Substitutions in a nanobody against a cyanovirin-N domain

The target is a cyanovirin-N domain-containing protein from Hypholoma sublateritium.

Target sequence: MQLTTTFIAVFATAFAAFRGAEAQGFGVTCTNPVLSGSILTATCGNGHGGQTNSALDLNACVGLSGGNLVCQSNGDFLAHGCTGCSLIDVVISCDCPGFTFITLDECVTNDFGLLTCS

Starting nanobody, numbered sequentially rather than by an antibody scheme: QVQLQESGGGVVGPGGSLRLACAFSGRISSRLIIAWFRQTPGEERDFVAAISWRNGQTSYGDFVEGRFTITRDNAKNTVNLQMNFLKPEDTADYYCAAMQRLGPGERYPYWGQGTQVTVSS

Predicted structure:
């Protein structure tokens, strides 16, 4: 289990433990992820003992940089020529041109049952 | 860094079977995917099959058509590809790949050296 932490070069070091320890990808609390086109769907725990079916357009979270899938706000990865995308576990792979992949836990979180961009 | 070694390639007649193995070692992330690709001369690599090391979820390329089965052996850090009903068009170099990101500047995926499968007509 990852307990920490993003690196932050500020005096507020409680803030450093804050990001790394608390940021979890959607794959920790969501099940049955499915990709259809650019739309990720999953059943996500809501933090209150229940579950929510949620959908997110990955064009809002994923882009292409230097031929590689990256986390990017409104990255519009399909508009940049990615095709043949598939999902296994939490990993998306595409031909963009050229095989590339990214672990969607880096880009997508579960916000109380709602899939959102990190 | 992860090291990959393929084995089990060889020559077989049409309709025959082969079992490929991918042994891996080194640093393993919780999100490791082990995949098989194949390549014929002058062409790009084709996706064959993949398995999530964590939960065993699998995916297959369309041309597989139920003929191949990917499995994992957690005790031996190996992933196997059982290939049945082989056809001449399955002739290719088969590569094992590790799909994970361990640090900046590393080239992804990590590739094995490949093992040749020949289906003679």
């Amino acid at each position: 289990m990852q307990l920490t932490t993003t690196f932050i070069a500020v005096f507020a070091t409680a803030f450093a433990a804050f990001r790394g320890a608390e940021a979890q990808g959607f794959g920790v609390t969501c099940t049955n992820p499915v990709l259809s086109g650019s739309i990720l769907t999953a059943t996500c725990g809501n933090g209150h003992g229940g579950q929510t079916n949620s959908a997110l357009d990955l064009n809002a979270c994923v882009g292409l940089s230097g031929g590689n899938l990256v986390c990017q706000s409104n990255g519009d990865f399909l508009a940049h020529g990615c095709t043949g995308c598939s999902l296994i576990d939490v990993v998306i792979s595409c031909d963009c041109p050229g095989f590339t992949f990214i672990t969607l836990d880096e880009c997508v979180t579960n916000d109380f049952g709602l899939l959102t961009c990190s | 860094q992860v090291q990959l070694q393929e084995s089990g390639g060889g020559v077989v007649g049409p309709g025959g079977s082969l079992r490929l193995a991918c042994a891996f070692s080194g640093r393993i992330s919780s999100r490791l995917i082990i995949a098989w690709f194949r390549q014929t001369p002058g062409e790009e690599r084709d996706f064959v099959a993949a398995i999530s090391w964590r939960n065993g979820q699998t995916s297959y390329g369309d041309f597989v058509e139920g003929r191949f089965t990917i499995t994992r052996d957690n005790a031996k850090n190996t992933v196997n590809l059982q290939m049945n009903f082989l056809k001449p068009e399955d002739t290719a170099d088969y590569y094992c790949a590790a799909m994970q990101r361990l640090g900046p500047g590393e080239r992804y995926p990590y590739w094995g050296q490949g093992t040749q499968v020949t289906v003679s007509s």

All structures and binding outcomes here are computed predictions, and none comes from an experiment.

The first design is G105N+Y108H, in the binder's CDR3, where neither original residue has a steady contact with the target. It ranks higher than the starting nanobody and becomes the reference, the design against which later ones are compared. N105 remains free of steady contacts and H108 only grazes target N68 and F101, but binder R54 now packs against target D89, and binder R107 against N68. The benefit may be indirect, through the shape of the loop.

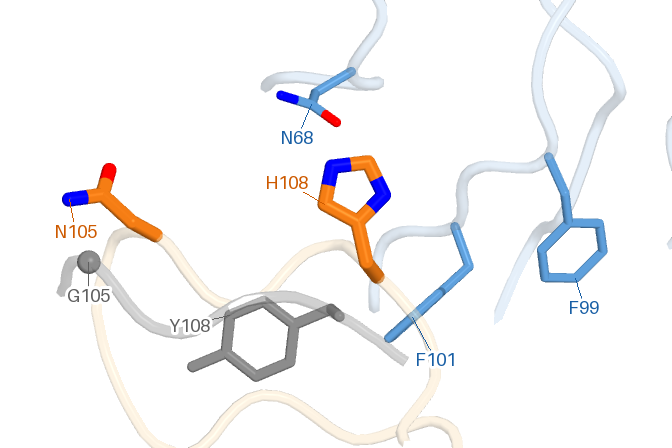
Y108H and G105N near target N68, F99 and F101, with old side chains in gray, new ones in orange and target residues in blue. In every panel, a dashed line is a polar contact in that particular model; the discussion ignores those that don't recur across predictions.

M99L replaces a CDR3 methionine that rests against target F99 and F101. The predicted effect is positive, and the substitution is kept. Leucine touches the same two rings. Being branched and less flexible, it probably fits this hydrophobic patch while giving up less freedom of motion.

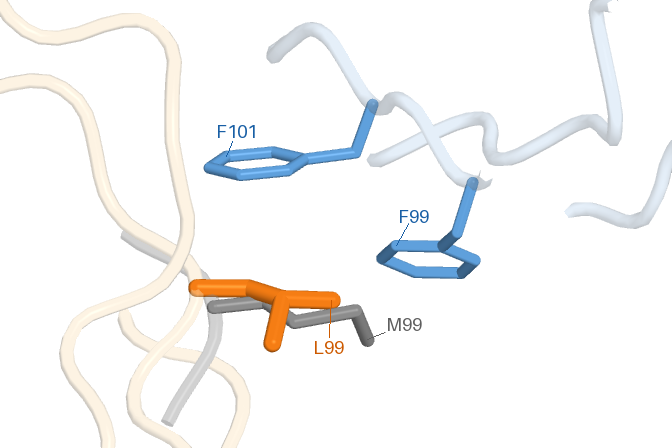
M99L beside target F99 and F101.

In A50M+R107H, the CDR2 alanine barely reaches target I88 and the CDR3 arginine lies against target N68. The pair outperforms the reference in silico and is carried forward. M50 packs on I88 and H107 stays on N68, while binder S52 and R54 lose their packing against target D89. A longer nonpolar side chain plausibly fills space beside I88, although the credit cannot be divided between the two substitutions.

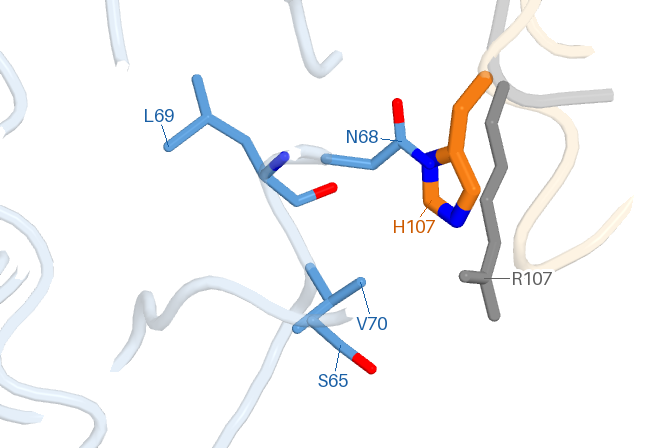
R107H with target S65, N68, L69 and V70.

S52L+G103P alters a CDR2 serine that hydrogen-bonds to target D89 and a CDR3 glycine with no steady contact. The design ranks far lower, and the model finds no reliable way to place it on the target. Leucine cannot supply the hydrogen bond and proline restricts the backbone, so either could be responsible.

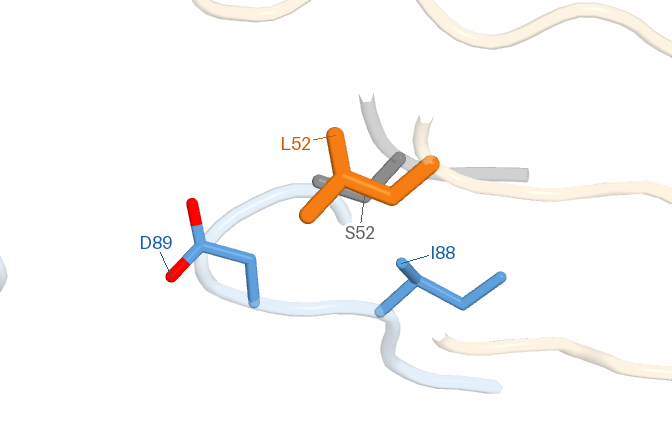
S52L next to target I88 and D89.

S52A+L99Y changes the same serine along with the leucine on target F99 and F101. By the model, this nanobody is much less likely to bind, and its position is uncertain. Alanine removes the hydroxyl that serves D89, while tyrosine may be too large for the leucine's place.

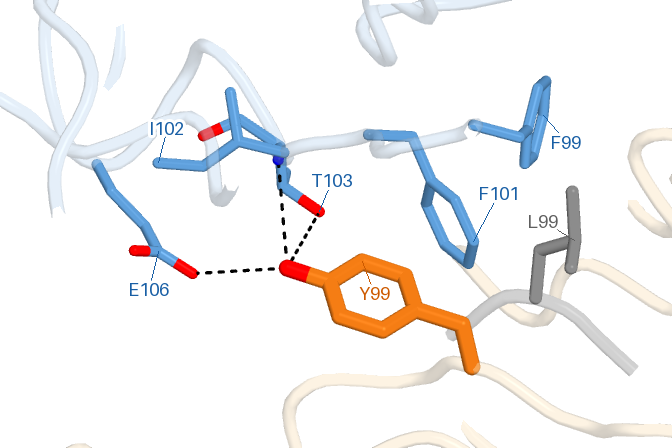
L99Y among target F99, F101, I102, T103 and E106.

Q57E+L99V pairs another substitution at that leucine with one at CDR2 Q57, which packs on target I88 and hydrogen-bonds to the backbone of D89. The predicted effect is strongly negative. E57 keeps both contacts, but V99 reaches only F101, and binder R31 comes away from target T103. Valine appears too short to span both rings, and glutamate brings a negative charge close to D89.

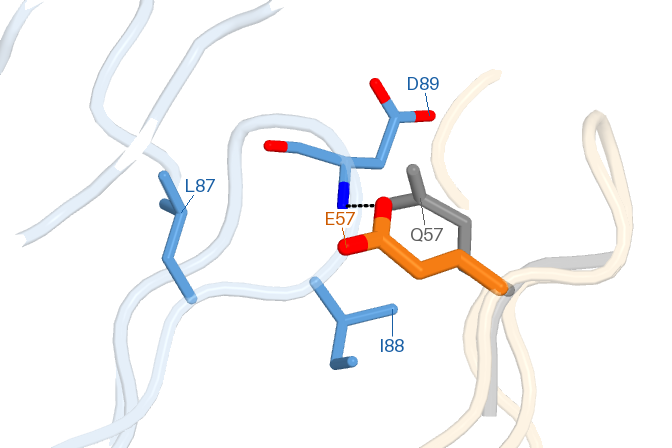
Q57E alongside target L87, I88 and D89.

M50A+Q100V reverts the methionine on target I88 and replaces a CDR3 glutamine that brushes target F101. The design underperforms in silico. A50 scarcely meets I88, V100 makes the same faint contact as glutamine, and binder N55 loses its packing on target D89. New contacts from binder S52 to D89, and from binder N105 to target V70 and the C71 backbone, do not compensate. This supports a role for methionine at 50 without isolating it.

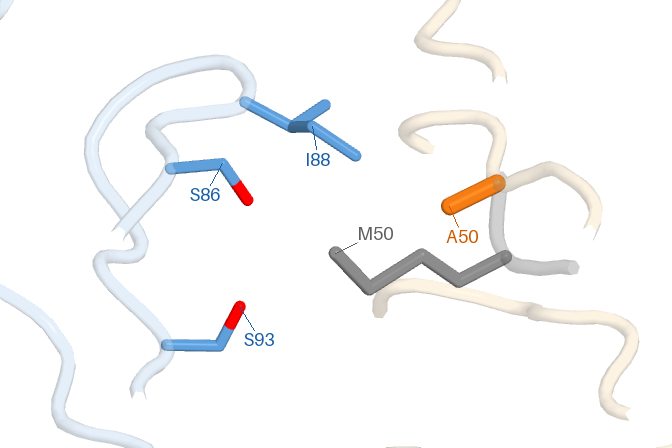
M50A near target S86, I88 and S93.

R54L+L99N exchanges the CDR2 arginine that forms a salt bridge with target D89 and the leucine between the target's phenylalanines. It falls far below the reference in rank, with no convincing bound arrangement. A charge pair is removed and a polar amide faces an aromatic patch, and both are plausible costs.

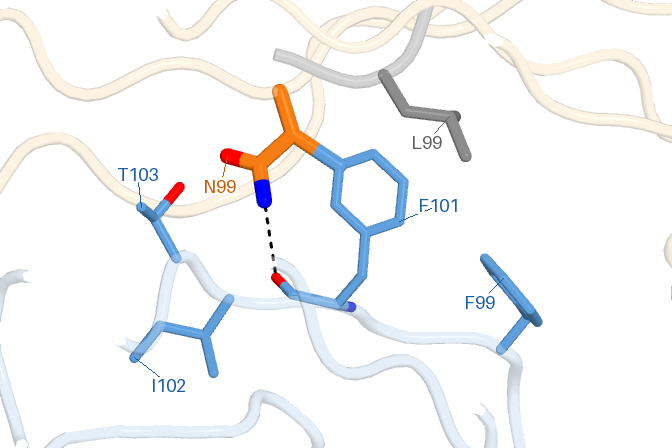
L99N with target F99, F101, I102 and T103.

G103D+H107W acts on CDR3, where the glycine has no lasting contact and the histidine packs on target N68. The model rates this design less likely to bind. D103 finds no partner and W107 still lies on N68, so the contacts do not explain the decline.

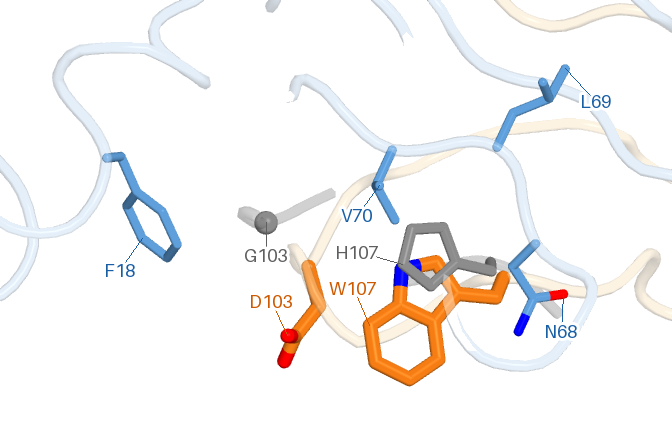
H107W and G103D with target F18, N68, L69 and V70.

R54K+G103Y revisits the arginine paired with target D89 and the same free glycine. The predicted effect is neutral, and the reference stands. K54 only skims D89, binder N55 loses its packing there, and Y103 has no steady contact. The salt bridge thus seems dispensable, at least when the positive charge remains and tyrosine occupies 103.

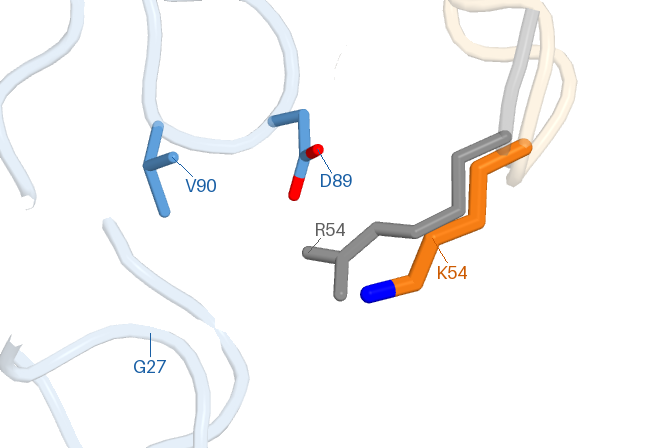
R54K near target G27, D89 and V90.

N55L+L99F replaces a CDR2 asparagine lying against target D89 and the leucine on target F99 and F101. It underperforms badly in silico and yields no dependable complex. A third ring may crowd the aromatic patch, or leucine may be a poor neighbor for the charged D89.

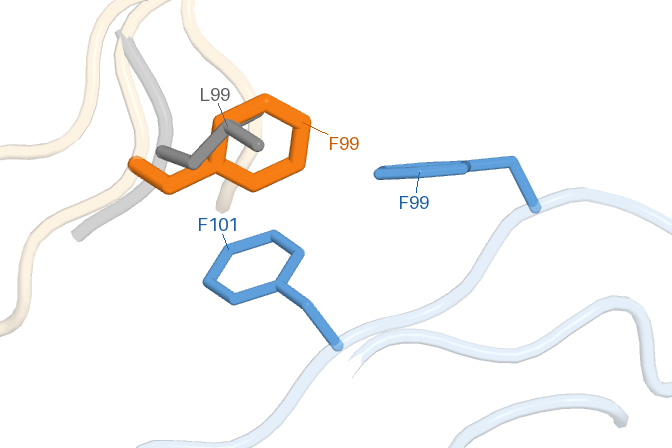
L99F beside target F99 and F101, with the variant overlaid on the reference's pose.

H107Y changes only the binder histidine that sits on target N68. The design ranks lower. Tyrosine keeps that contact and adds target V70, so touching more of the target is no guarantee of improvement. Together with the tryptophan result, this suggests that the site prefers the smaller ring.

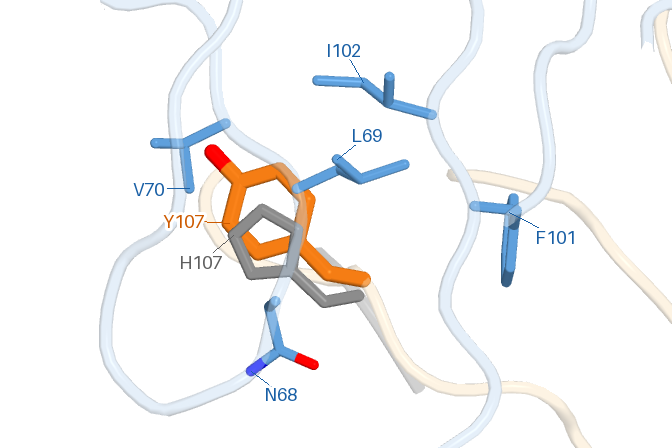
H107Y among target N68, L69, V70, F101 and I102.

R31N+L99E involves CDR1 R31, which packs on target V90 and T103 and forms a salt bridge with target D105, as well as the leucine on the two phenylalanines. Binding becomes far less likely by the model, which cannot settle on a placement. Asparagine lacks arginine's reach and charge, and glutamate probably pays heavily for burial against aromatic rings.

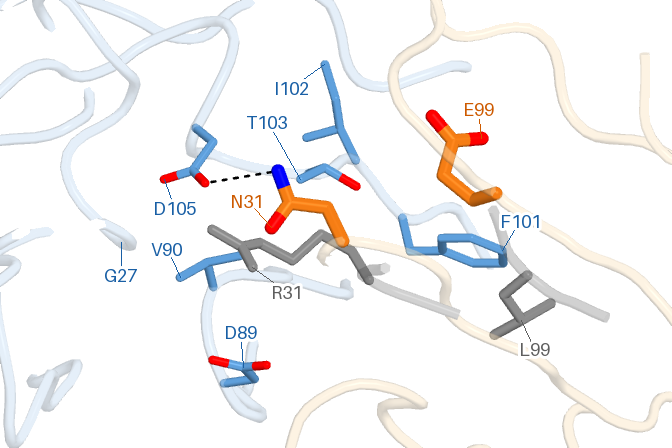
R31N and L99E with target G27, D89, V90, F101, I102, T103 and D105.

In Q57K+H108I, the binder glutamine contacts target I88 and the D89 backbone, while the histidine lightly touches target F101. The predicted effect is negative. K57 loses the hydrogen bond and most of the packing, and I108 remains marginal. Binder R31 and N55 also lose packing, although binder F47 gains target F99 and binder H107 hydrogen-bonds to target T103. The loss at 57 is a likely cause, suggesting that opposite charge near D89 does not replace a well-placed hydrogen bond.

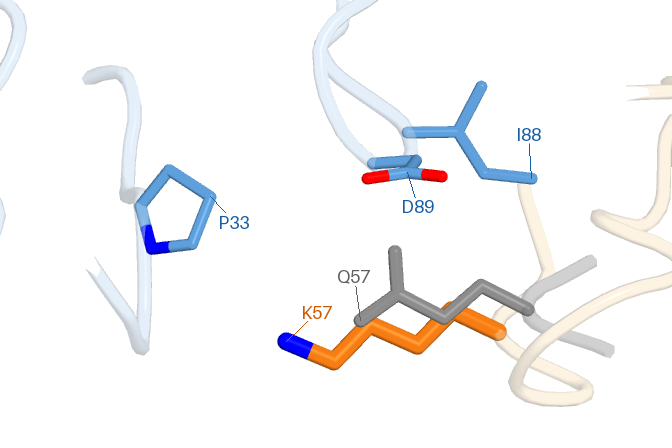
Q57K near target P33, I88 and D89.

S52L+P104F changes the serine bonded to target D89 and a CDR3 proline that just reaches target E106. It ranks far lower, without a trustworthy bound structure. The result resembles the earlier designs that lack S52, which casts suspicion on the leucine and says little about the phenylalanine.

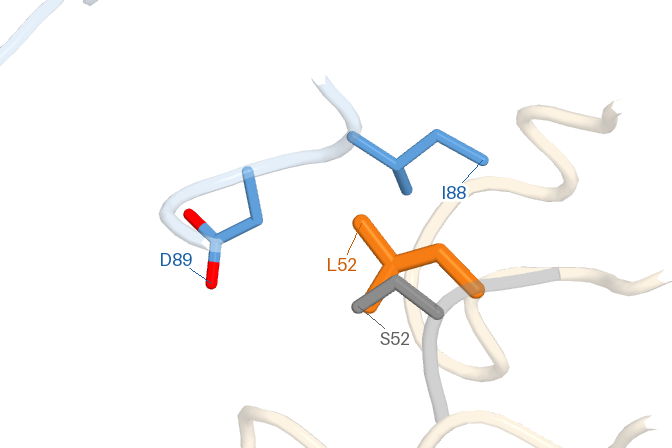
S52L beside target I88 and D89.

S52D tests the serine and its hydrogen bond to target D89 alone. The predicted effect is severely negative, and no clear binding geometry emerges. Aspartate probably repels D89. With leucine and alanine also faring poorly in paired designs, the position appears to need a small, neutral hydrogen-bond donor.

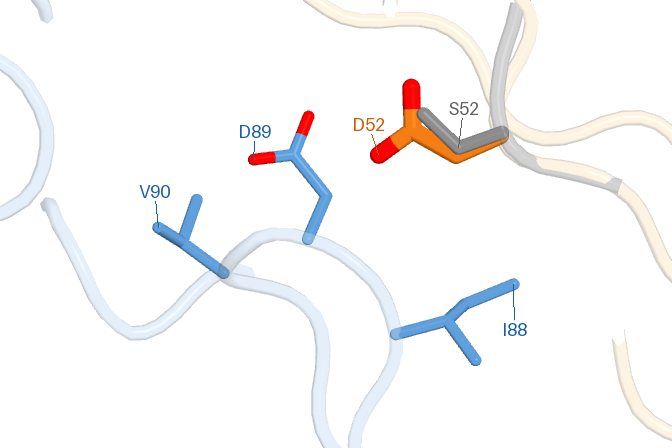
S52D with target I88, D89 and V90, the variant superimposed on the reference's pose.

I51W enlarges a CDR2 residue that has no steady target contact. This design underperforms by a wide margin in silico. W51 grazes target I88, binder S52 now packs on I88, and binder R54 hydrogen-bonds to the backbone of target G27. Position 51 usually points into a nanobody's core, so tryptophan may distort the loop that faces I88 and D89.

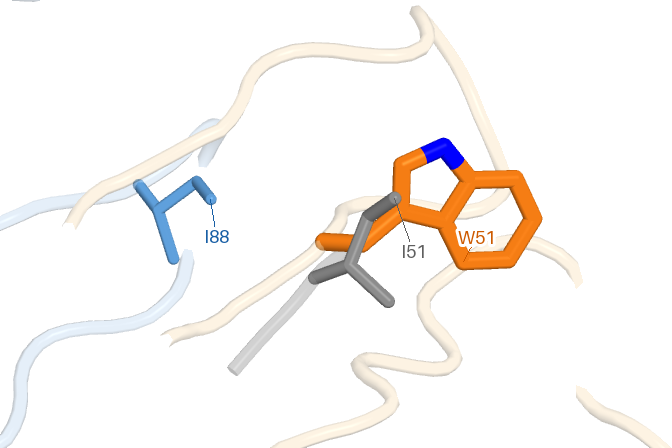
I51W and target I88.

N55D+T58S alters two CDR2 residues, the asparagine against target D89 and a threonine at the edge of target I88. The model judges it less likely to bind. D55 has no steady contact, S58 remains peripheral, and binder R31 leaves target T103. Binder F47 gains target F99 and binder N105 hydrogen-bonds to target C71 and E106, but repulsion between D55 and D89 may outweigh these gains.

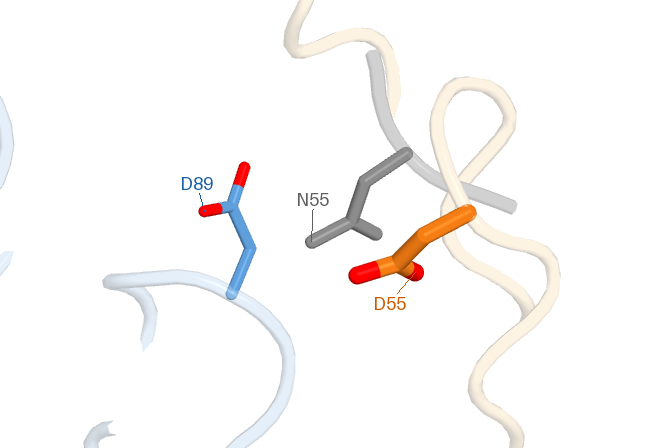
N55D next to target D89.

Q100L+P104F replaces two CDR3 residues that make only faint contact, with target F101 and E106 respectively. The pair ranks higher and becomes the reference. L100 stays marginal, whereas F104 packs on target C71 and E106. Binder F47 gains target F99, binder S59 hydrogen-bonds to target S86, and binder N105 meets target V70, while the R31 packing on T103 and the N55 packing on D89 are lost. The new ring plausibly extends the interface, though the leucine may contribute. The result also points to S52L as the liability in the earlier design containing P104F.

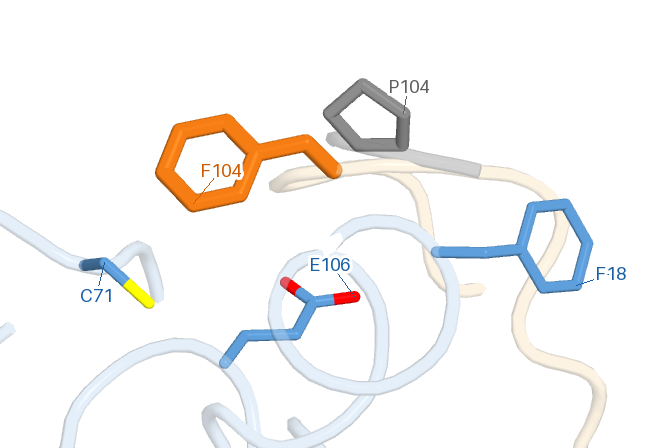
P104F with target F18, C71 and E106.

This last reference is the best design overall. It carries A50M+M99L+Q100L+P104F+G105N+R107H+Y108H, ranks far above the starting nanobody and has a confidently predicted interface.

Final sequence: QVQLQESGGGVVGPGGSLRLACAFSGRISSRLIIAWFRQTPGEERDFVAMISWRNGQTSYGDFVEGRFTITRDNAKNTVNLQMNFLKPEDTADYYCAALLRLGFNEHHPYWGQGTQVTVSS

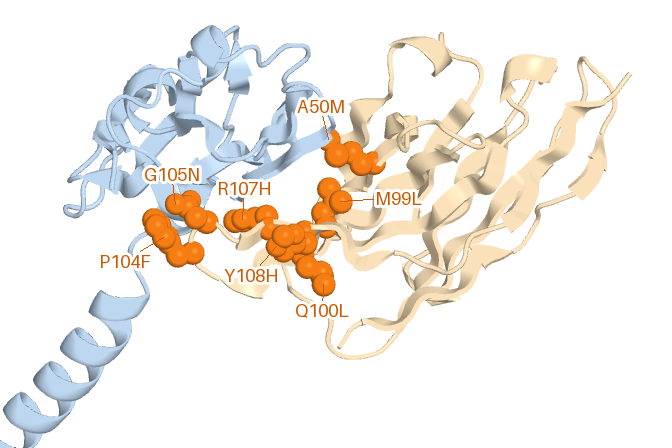
The final complex, with the target in pale blue, the binder in pale orange and side chains that differ from the start as orange spheres.

The predictions favor a binder that covers two hydrophobic patches with closely fitted side chains. Target F99 and F101 take leucine at binder position 99, supported by F37, F47 and P109. Leucine improves on methionine, and every design with a smaller, aromatic, polar or charged residue there does much worse, though each carries a second substitution. Target I88 and V91 take the nonpolar I33, with M50 adding cover on I88.

Around these patches, the model prefers partners for the target's acidic residues. Binder R31 pairs with target D105, and binder R101 with target E106. Target D89 is met by a positive residue at 54 and a hydrogen bond from Q57 to its backbone. Serine is favored at 52, even though its bond to D89 is not among the final design's contacts. In CDR3, F104 and N105 cover the region of target C71 and E106, and the compact H107 ends up hydrogen-bonded to target T103. The predictions argue against acidic side chains near D89, larger rings at 107, and tryptophan at 51.